Substitutions in a minibinder against a bacterial pleckstrin homology domain-containing protein

The target was a bacterial pleckstrin homology domain-containing protein from a Vulcanimicrobiota bacterium.

Target sequence: MADIVIKDDQLDVKISLVDKLLGFHGSFHIPLAHVTNAFVSSFEDLELQYKLEGENFGFYKSVGVFANPEGLIFVDASGAGDVLVIETRGERFPRIAVQLPSDQDVNAVAHAITQRIPDSGPVE

Starting binder: DEGFMLAYNFALYYATPEERRELKRLHYMVRNSKSEDDMKRIFRRLMGLIEFVGDRAEAKMDAANQ

Computed backbone of the complex, before any changes:
Amino acid sequence: MADIVIKDDQLDVKISLVDKLLGFHGSFHIPLAHVTNAFVSSFEDLELQYKLEGENFGFYKSVGVFANPEGLIFVDASGAGDVLVIETRGERFPRIAVQLPSDQDVNAVAHAITQRIPDSGPVE
Amino acid sequence: DEGFMLAYNFALYYATPEERRELKRLHYMVRNSKSEDDMKRIFRRLMGLIEFVGDRAEAKMDAANQ
Repeated sequence: MADIVIKDDQLDVKISLVDKLLGFHGSFHIPLAHVTNAFVSSFEDLELQYKLEGENFGFYKSVGVFANPEGLIFVDASGAGDVLVIETRGERFPRIAVQLPSDQDVNAVAHAITQRIPDSGPVE
Repeated sequence: DEGFMLAYNFALYYATPEERRELKRLHYMVRNSKSEDDMKRIFRRLMGLIEFVGDRAEAKMDAANQ
């Protein structure tokens, strides 16, 4: 489970210390210019294939680095429920999928991130 | 597993005496579970306590660094 902080030009994905230990990865600090999309999905729809690092307690929780033919994905999600997916360009992880604390509205957070993404106008 | 043992030992270090006893009890019960369903149920309790202790310790560390 992760906290999202949207700054002026940066998106922070704060990973708890326990989850850093489980998944062998620190928090993310991503330039908003490198964020290409944010949307709500489900844990089941992630279709994780290969664990490269971290823990996959499939009945309970997944945290760490996973892979499929489309590339790397970092996951920090537990149980049934909605997952925030952040897509990036120019970062090590094309996709980052995290569950938010239950007191946050994941749809509202996804919307807020997309409002901060530079306009998808002319490419380049 | 390596990630689990790191998280478990971190929680043990910052746990109160009562929490430390419960962490060890739950860990023992997971290792000695007689059924997969019991193992999963007990493991969720163990991880819940690990996360509770770890989150509290992290919050204290963050406060001390201000």

Nothing was measured at the bench, and every structure and effect on binding described here is a model's prediction.

Variant 1. G54A gave a poorer predicted binder than the starting design. Gly54, in the binder's third helix, had only grazed the target's Val18, and with alanine there the complex could not be modelled with confidence. The helix may pass too close to the target to admit even a methyl group.

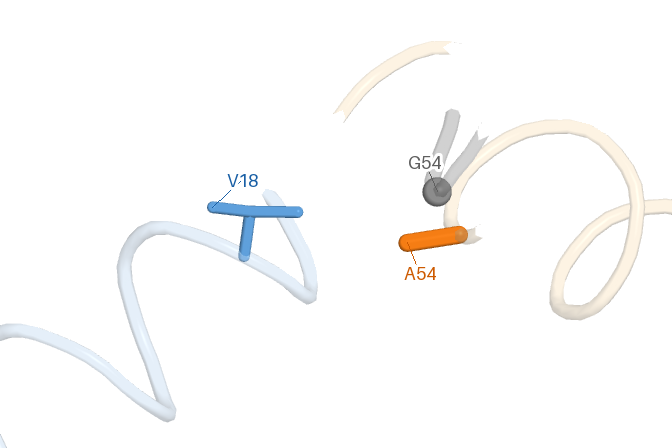
G54A beside the target's Val18, with the old side chain in gray, the new one in orange and target residues in blue. The close-ups each come from a single predicted structure, whose polar contacts are dashed; the description keeps to bonds found in a majority of the models.

Variant 2. With A7K, the modelled interaction got weaker. Ala7, in the binder's first helix, had rested against the target's Leu22, whereas the lysine variant had no reliable placement. A long, charged side chain probably fitted badly where a methyl group had met a hydrophobic surface.

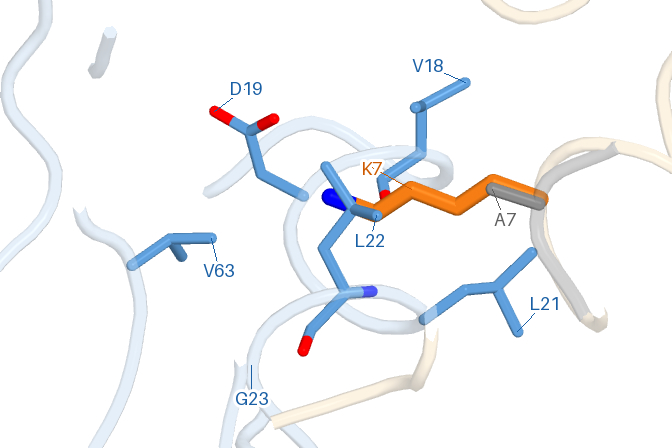
A7K laid onto the earlier design's pose, near target residues including Leu21, Leu22 and Val63.

Variant 3. A7G+F43A was less likely to bind than the starting design, by the model, and its position on the target was uncertain. The pair removed the binder's methyl group against target Leu22 and its third-helix aromatic ring against target Phe57 and Phe59. Either loss of hydrophobic packing could have been responsible.

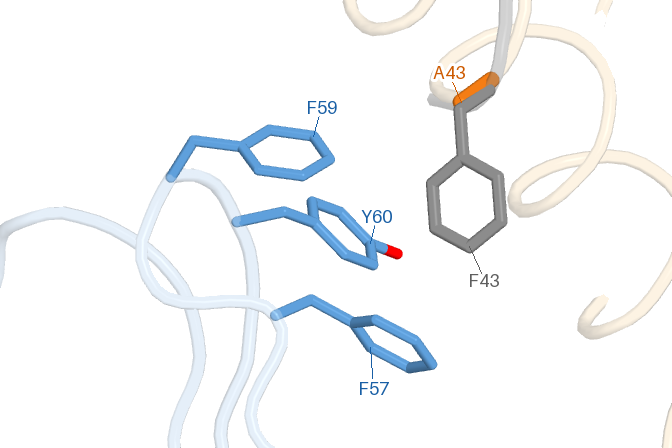
F43A laid onto the earlier design's pose, with the target's Phe57, Phe59 and Tyr60.

Variant 4. D1G+R44L was a better predicted binder and became the best design so far. The binder's N-terminal Asp1 had lain against the target's Glu55, placing like charges together; glycine removed that side chain and made only light contact. In the third helix, Leu44 gave up arginine's hydrogen bond to the backbone of target Phe59 but still packed against Phe59 and Tyr60. The binder's Glu51 also gained packing on target Tyr60. Less repulsion and a nonpolar partner for the aromatic rings were both plausible benefits, but neither substitution was tried alone.

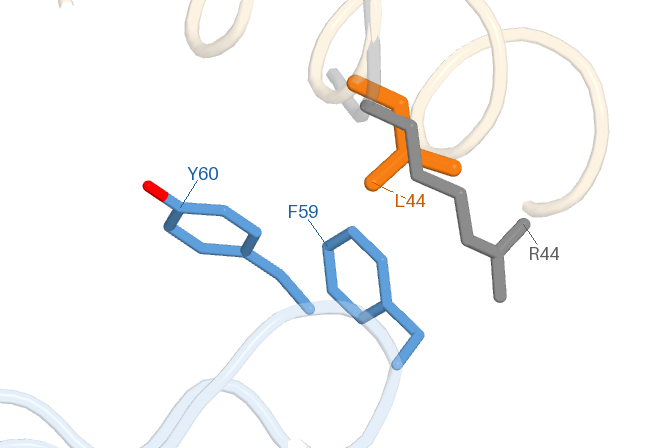
R44L next to the target's Phe59 and Tyr60.

Variant 5. E58M, made on the D1G+R44L design, was inferior by the score. The binder's Glu58, late in the third helix, had packed against target Ser16 and Leu17 and hydrogen-bonded to the Leu17 backbone. Methionine yielded no dependable complex, perhaps because it is a poor substitute for a carboxylate as a hydrogen-bond acceptor.

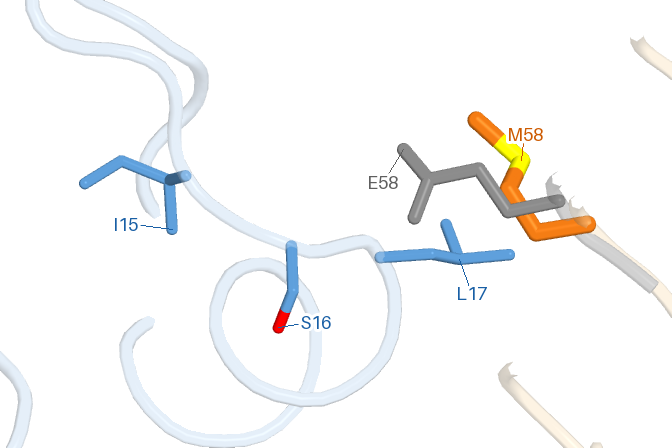
E58M alongside the target's Ile15, Ser16 and Leu17.

Variant 6. A7L+E51K made the modelled interaction much weaker, leaving no trustworthy arrangement of the two chains. Leucine added bulk where the binder's Ala7 had met target Leu22. The binder's Glu51 had sat unfavorably near target Asp19, but it also packed on and hydrogen-bonded to Tyr60 and formed a salt bridge with Lys61. Reversing its charge could have exchanged repulsion from Asp19 for repulsion from Lys61, although crowding at position 7 might equally have explained the result.

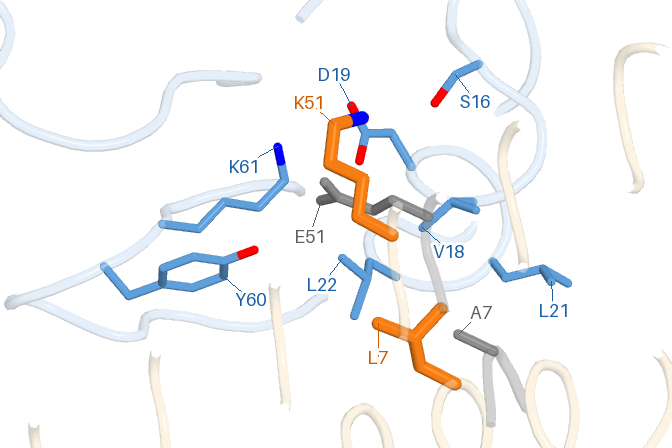
A7L+E51K among target residues including Asp19, Leu22, Tyr60 and Lys61.

Variant 7. M47F was a poorer predicted binder than the best design so far. Met47, in the binder's third helix, had packed against target Leu22 and Tyr60; phenylalanine kept Leu22 but met Lys61 in place of Tyr60. The binder's Phe4 gained contact with target Phe57, while its Glu51 stopped packing on target Tyr60. The rigid ring seemed to suit the space beside Tyr60 less well than flexible methionine.

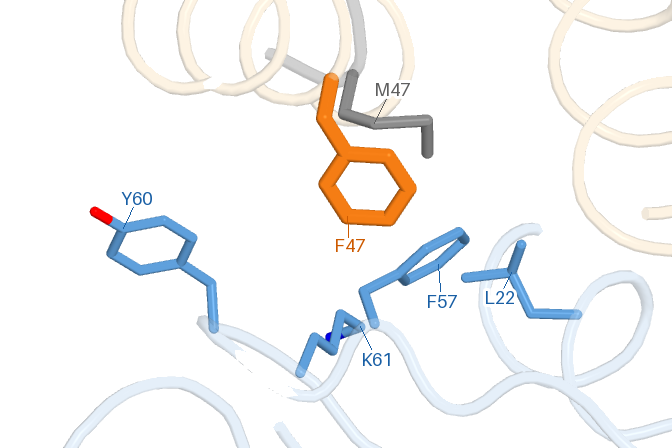
M47F with the target's Leu22, Phe57, Tyr60 and Lys61.

Variant 8. By the model, G3V+F43L was far less likely to bind, and it could not be docked convincingly. The backbone of the binder's Gly3, near the start of the first helix, had hydrogen-bonded to target Glu55, and a branched valine may have obstructed that approach. The binder's Phe43 had by then packed against target Phe57, Phe59 and Tyr60, an aromatic patch that leucine might cover less fully. The two effects could not be separated.

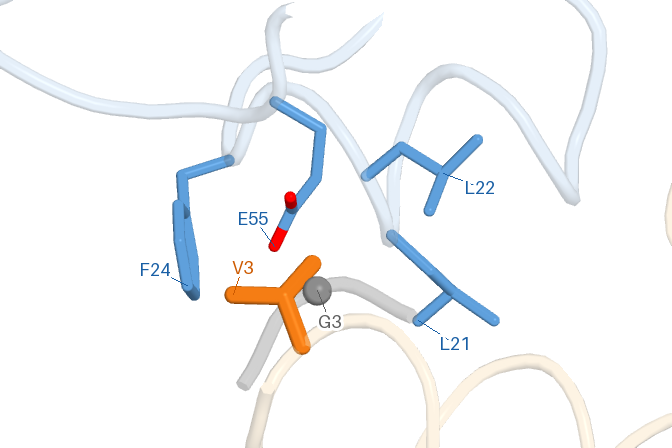
G3V near the target's Leu21, Leu22, Phe24 and Glu55.

Variant 9. E2I+L44W ranked as inferior by the score. At binder position 2, isoleucine packed against target Phe24 just as glutamate had. The binder's Trp44 retained leucine's contact with target Tyr60 but lost Phe59, and its Glu51 no longer packed on Tyr60. These changes suggested that the large indole fitted poorly, though a cost from Ile2 could not be excluded.

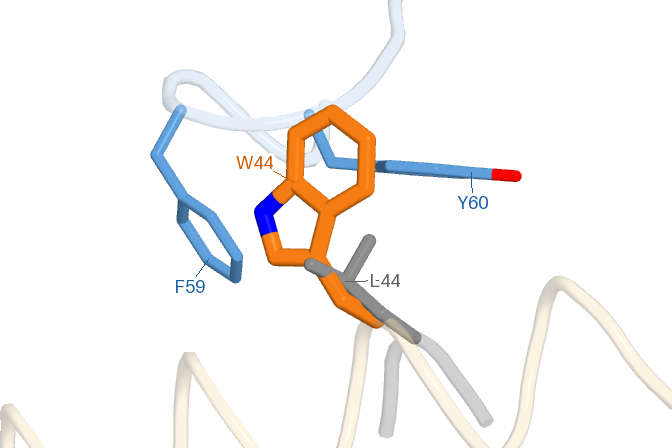
L44W beside the target's Phe59 and Tyr60.

Variant 10. E2Q+A7Y was a much poorer predicted binder, with no credible placement on the target. Glutamine removed the charge of the binder's Glu2, which had lain against target Phe24, while tyrosine put a large ring where Ala7 had met target Leu22. Crowding at position 7 seemed the likelier cause, in keeping with A7K, but the tyrosine was never tried alone.

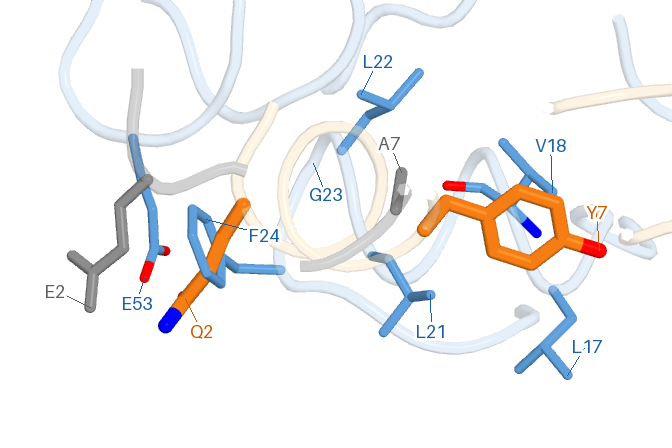
E2Q+A7Y laid onto the earlier design's pose, with target residues including Leu21, Leu22, Phe24 and Glu53.

Variant 11. The modelled interaction weakened with E51P. The binder lost Glu51's packing and hydrogen bond with target Tyr60 and its salt bridge with target Lys61, and proline merely brushed target Val18. Relief from the like charge of target Asp19 apparently did not compensate, and proline may also have distorted the third helix.

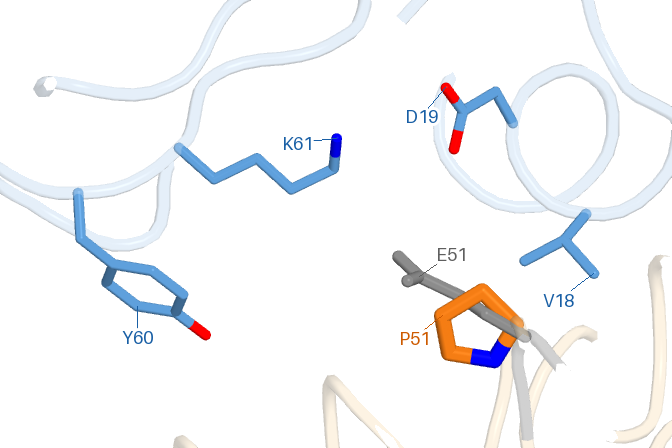
E51P with the target's Val18, Asp19, Tyr60 and Lys61.

Variant 12. M39Y was superior by the score and joined D1G+R44L in the best design so far. Met39, early in the binder's third helix, had scarcely reached the target's Phe59, whereas tyrosine packed against it. The broad ring probably covered more of this hydrophobic loop residue.

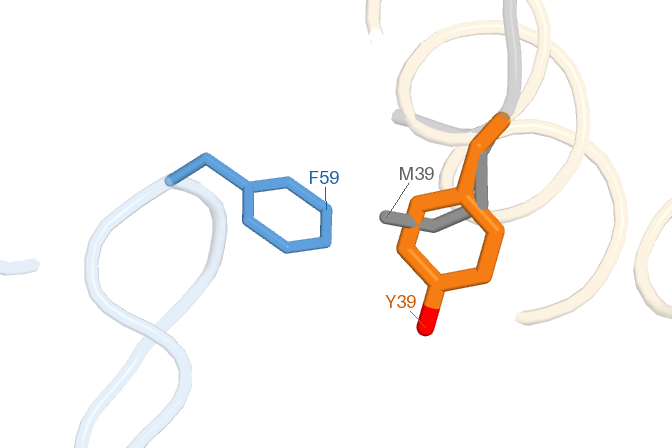
M39Y next to the target's Phe59.

Variant 13. K40R left the modelled interaction essentially unchanged and was not carried forward. Lysine and arginine at this third-helix position of the binder both packed against target Phe59. Each offers a long aliphatic stem and a positive tip, which may have made them interchangeable here.

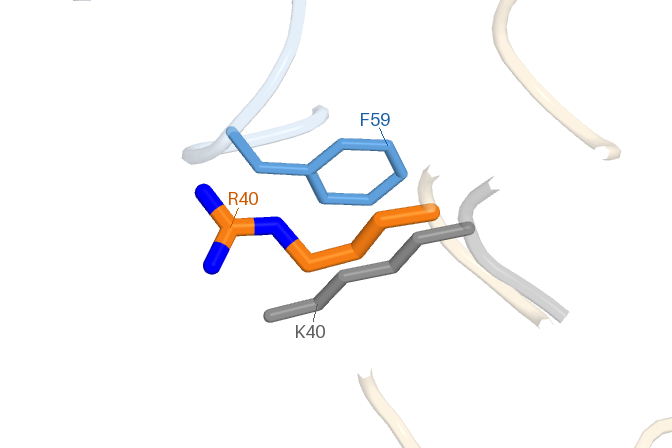
K40R next to the target's Phe59.

Variant 14. E51Y gave a much better predicted binder and was added to the best design so far. The binder's Tyr51 packed against target Val18 and Asp19 and hydrogen-bonded to both Asp19 and Lys61. Glutamate's salt bridge with Lys61 and its contacts with Tyr60 were lost, as was the packing of binder Phe43 on target Tyr60, but the like-charge pairing with Asp19 also disappeared. A neutral hydroxyl can donate and accept hydrogen bonds, which plausibly suited these oppositely charged neighbors. Proline had also removed the charge, so the gain probably depended on tyrosine's new contacts within an intact helix.

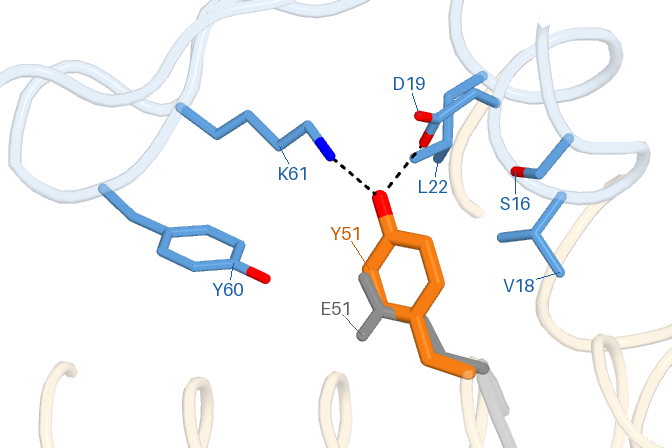
E51Y among target residues including Val18, Asp19, Tyr60 and Lys61.

Variant 15. L6P was less likely to bind, by the model, than the design carrying Tyr51. Both leucine and proline at this first-helix position of the binder packed against target Leu21 and Phe24, so the contacts did not explain the decline. Proline lacks a backbone amide hydrogen and may have strained the helix.

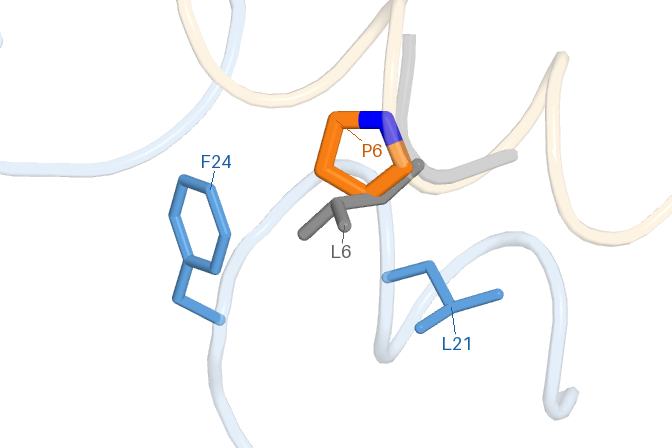
L6P against the target's Leu21 and Phe24.

Variant 16. With I50T, the modelled interaction became much weaker and the binding arrangement uncertain. The binder's Ile50 had made only glancing contact with target Val18, too little to explain so large an effect. The smaller, polar threonine may have undermined the packing that held the third helix in place.

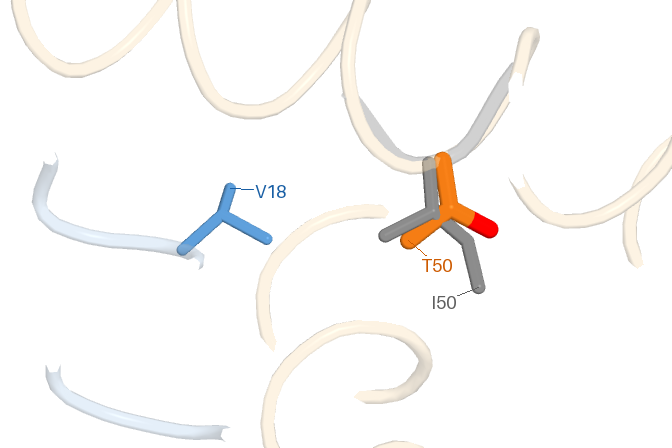
I50T laid onto the earlier design's pose, with the target's Val18.

The best design overall was variant 14, carrying D1G+M39Y+R44L+E51Y. It was a far better predicted binder than the starting design, and its interface was modelled with confidence.

Final binder: GEGFMLAYNFALYYATPEERRELKRLHYMVRNSKSEDDYKRIFLRLMGLIYFVGDRAEAKMDAANQ

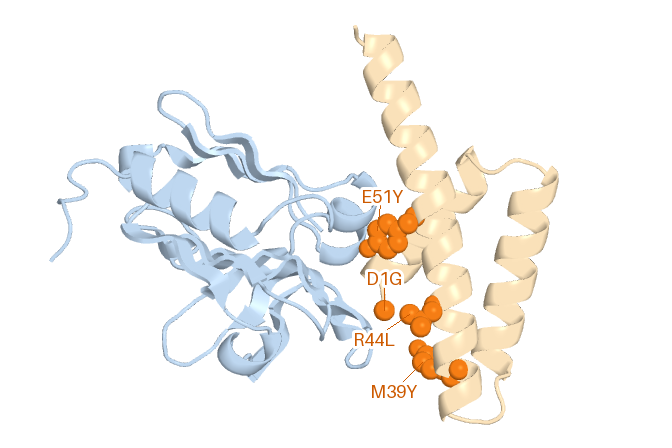
The whole final complex, with the target in pale blue, the binder in pale orange and side chains that differ from the start as orange spheres.

Against this target, the predictions favored hydrophobic packing from the binder's first and third helices, with a few well-placed hydrogen bonds. In the first helix, Leu6, Ala7 and Phe10 together covered the target's Leu17, Leu21, Leu22 and Phe24, and position 7 appeared to need a small nonpolar side chain. The backbone from binder Gly1 to Phe4 hydrogen-bonded to target Glu55. Glycine at binder positions 1 and 3 accompanied the best predictions, though neither was examined in isolation.

In the third helix, the model favored aromatic rings at binder positions 39 and 43 against target Phe59, with Phe43 also reaching Phe57, and the aliphatic Leu44 and Met47 against target Tyr60. Binder position 40 accepted lysine or arginine. The largest predicted gain came from a neutral, hydrogen-bonding tyrosine at position 51, linking target Asp19 and Lys61. The binder's Glu58 was best kept for its hydrogen bond to the backbone of target Leu17, and Ile50 and Gly54 were worth retaining despite their slight contacts.

The predictions argued against proline at binder positions 6 and 51, a side chain at 54, threonine at 50, phenylalanine at 47 and lysine at 7. With less certainty, because the substitutions came in pairs, they also disfavored other bulky residues at 7, tryptophan at 44, a positive charge at 51 and loss of the ring at 43.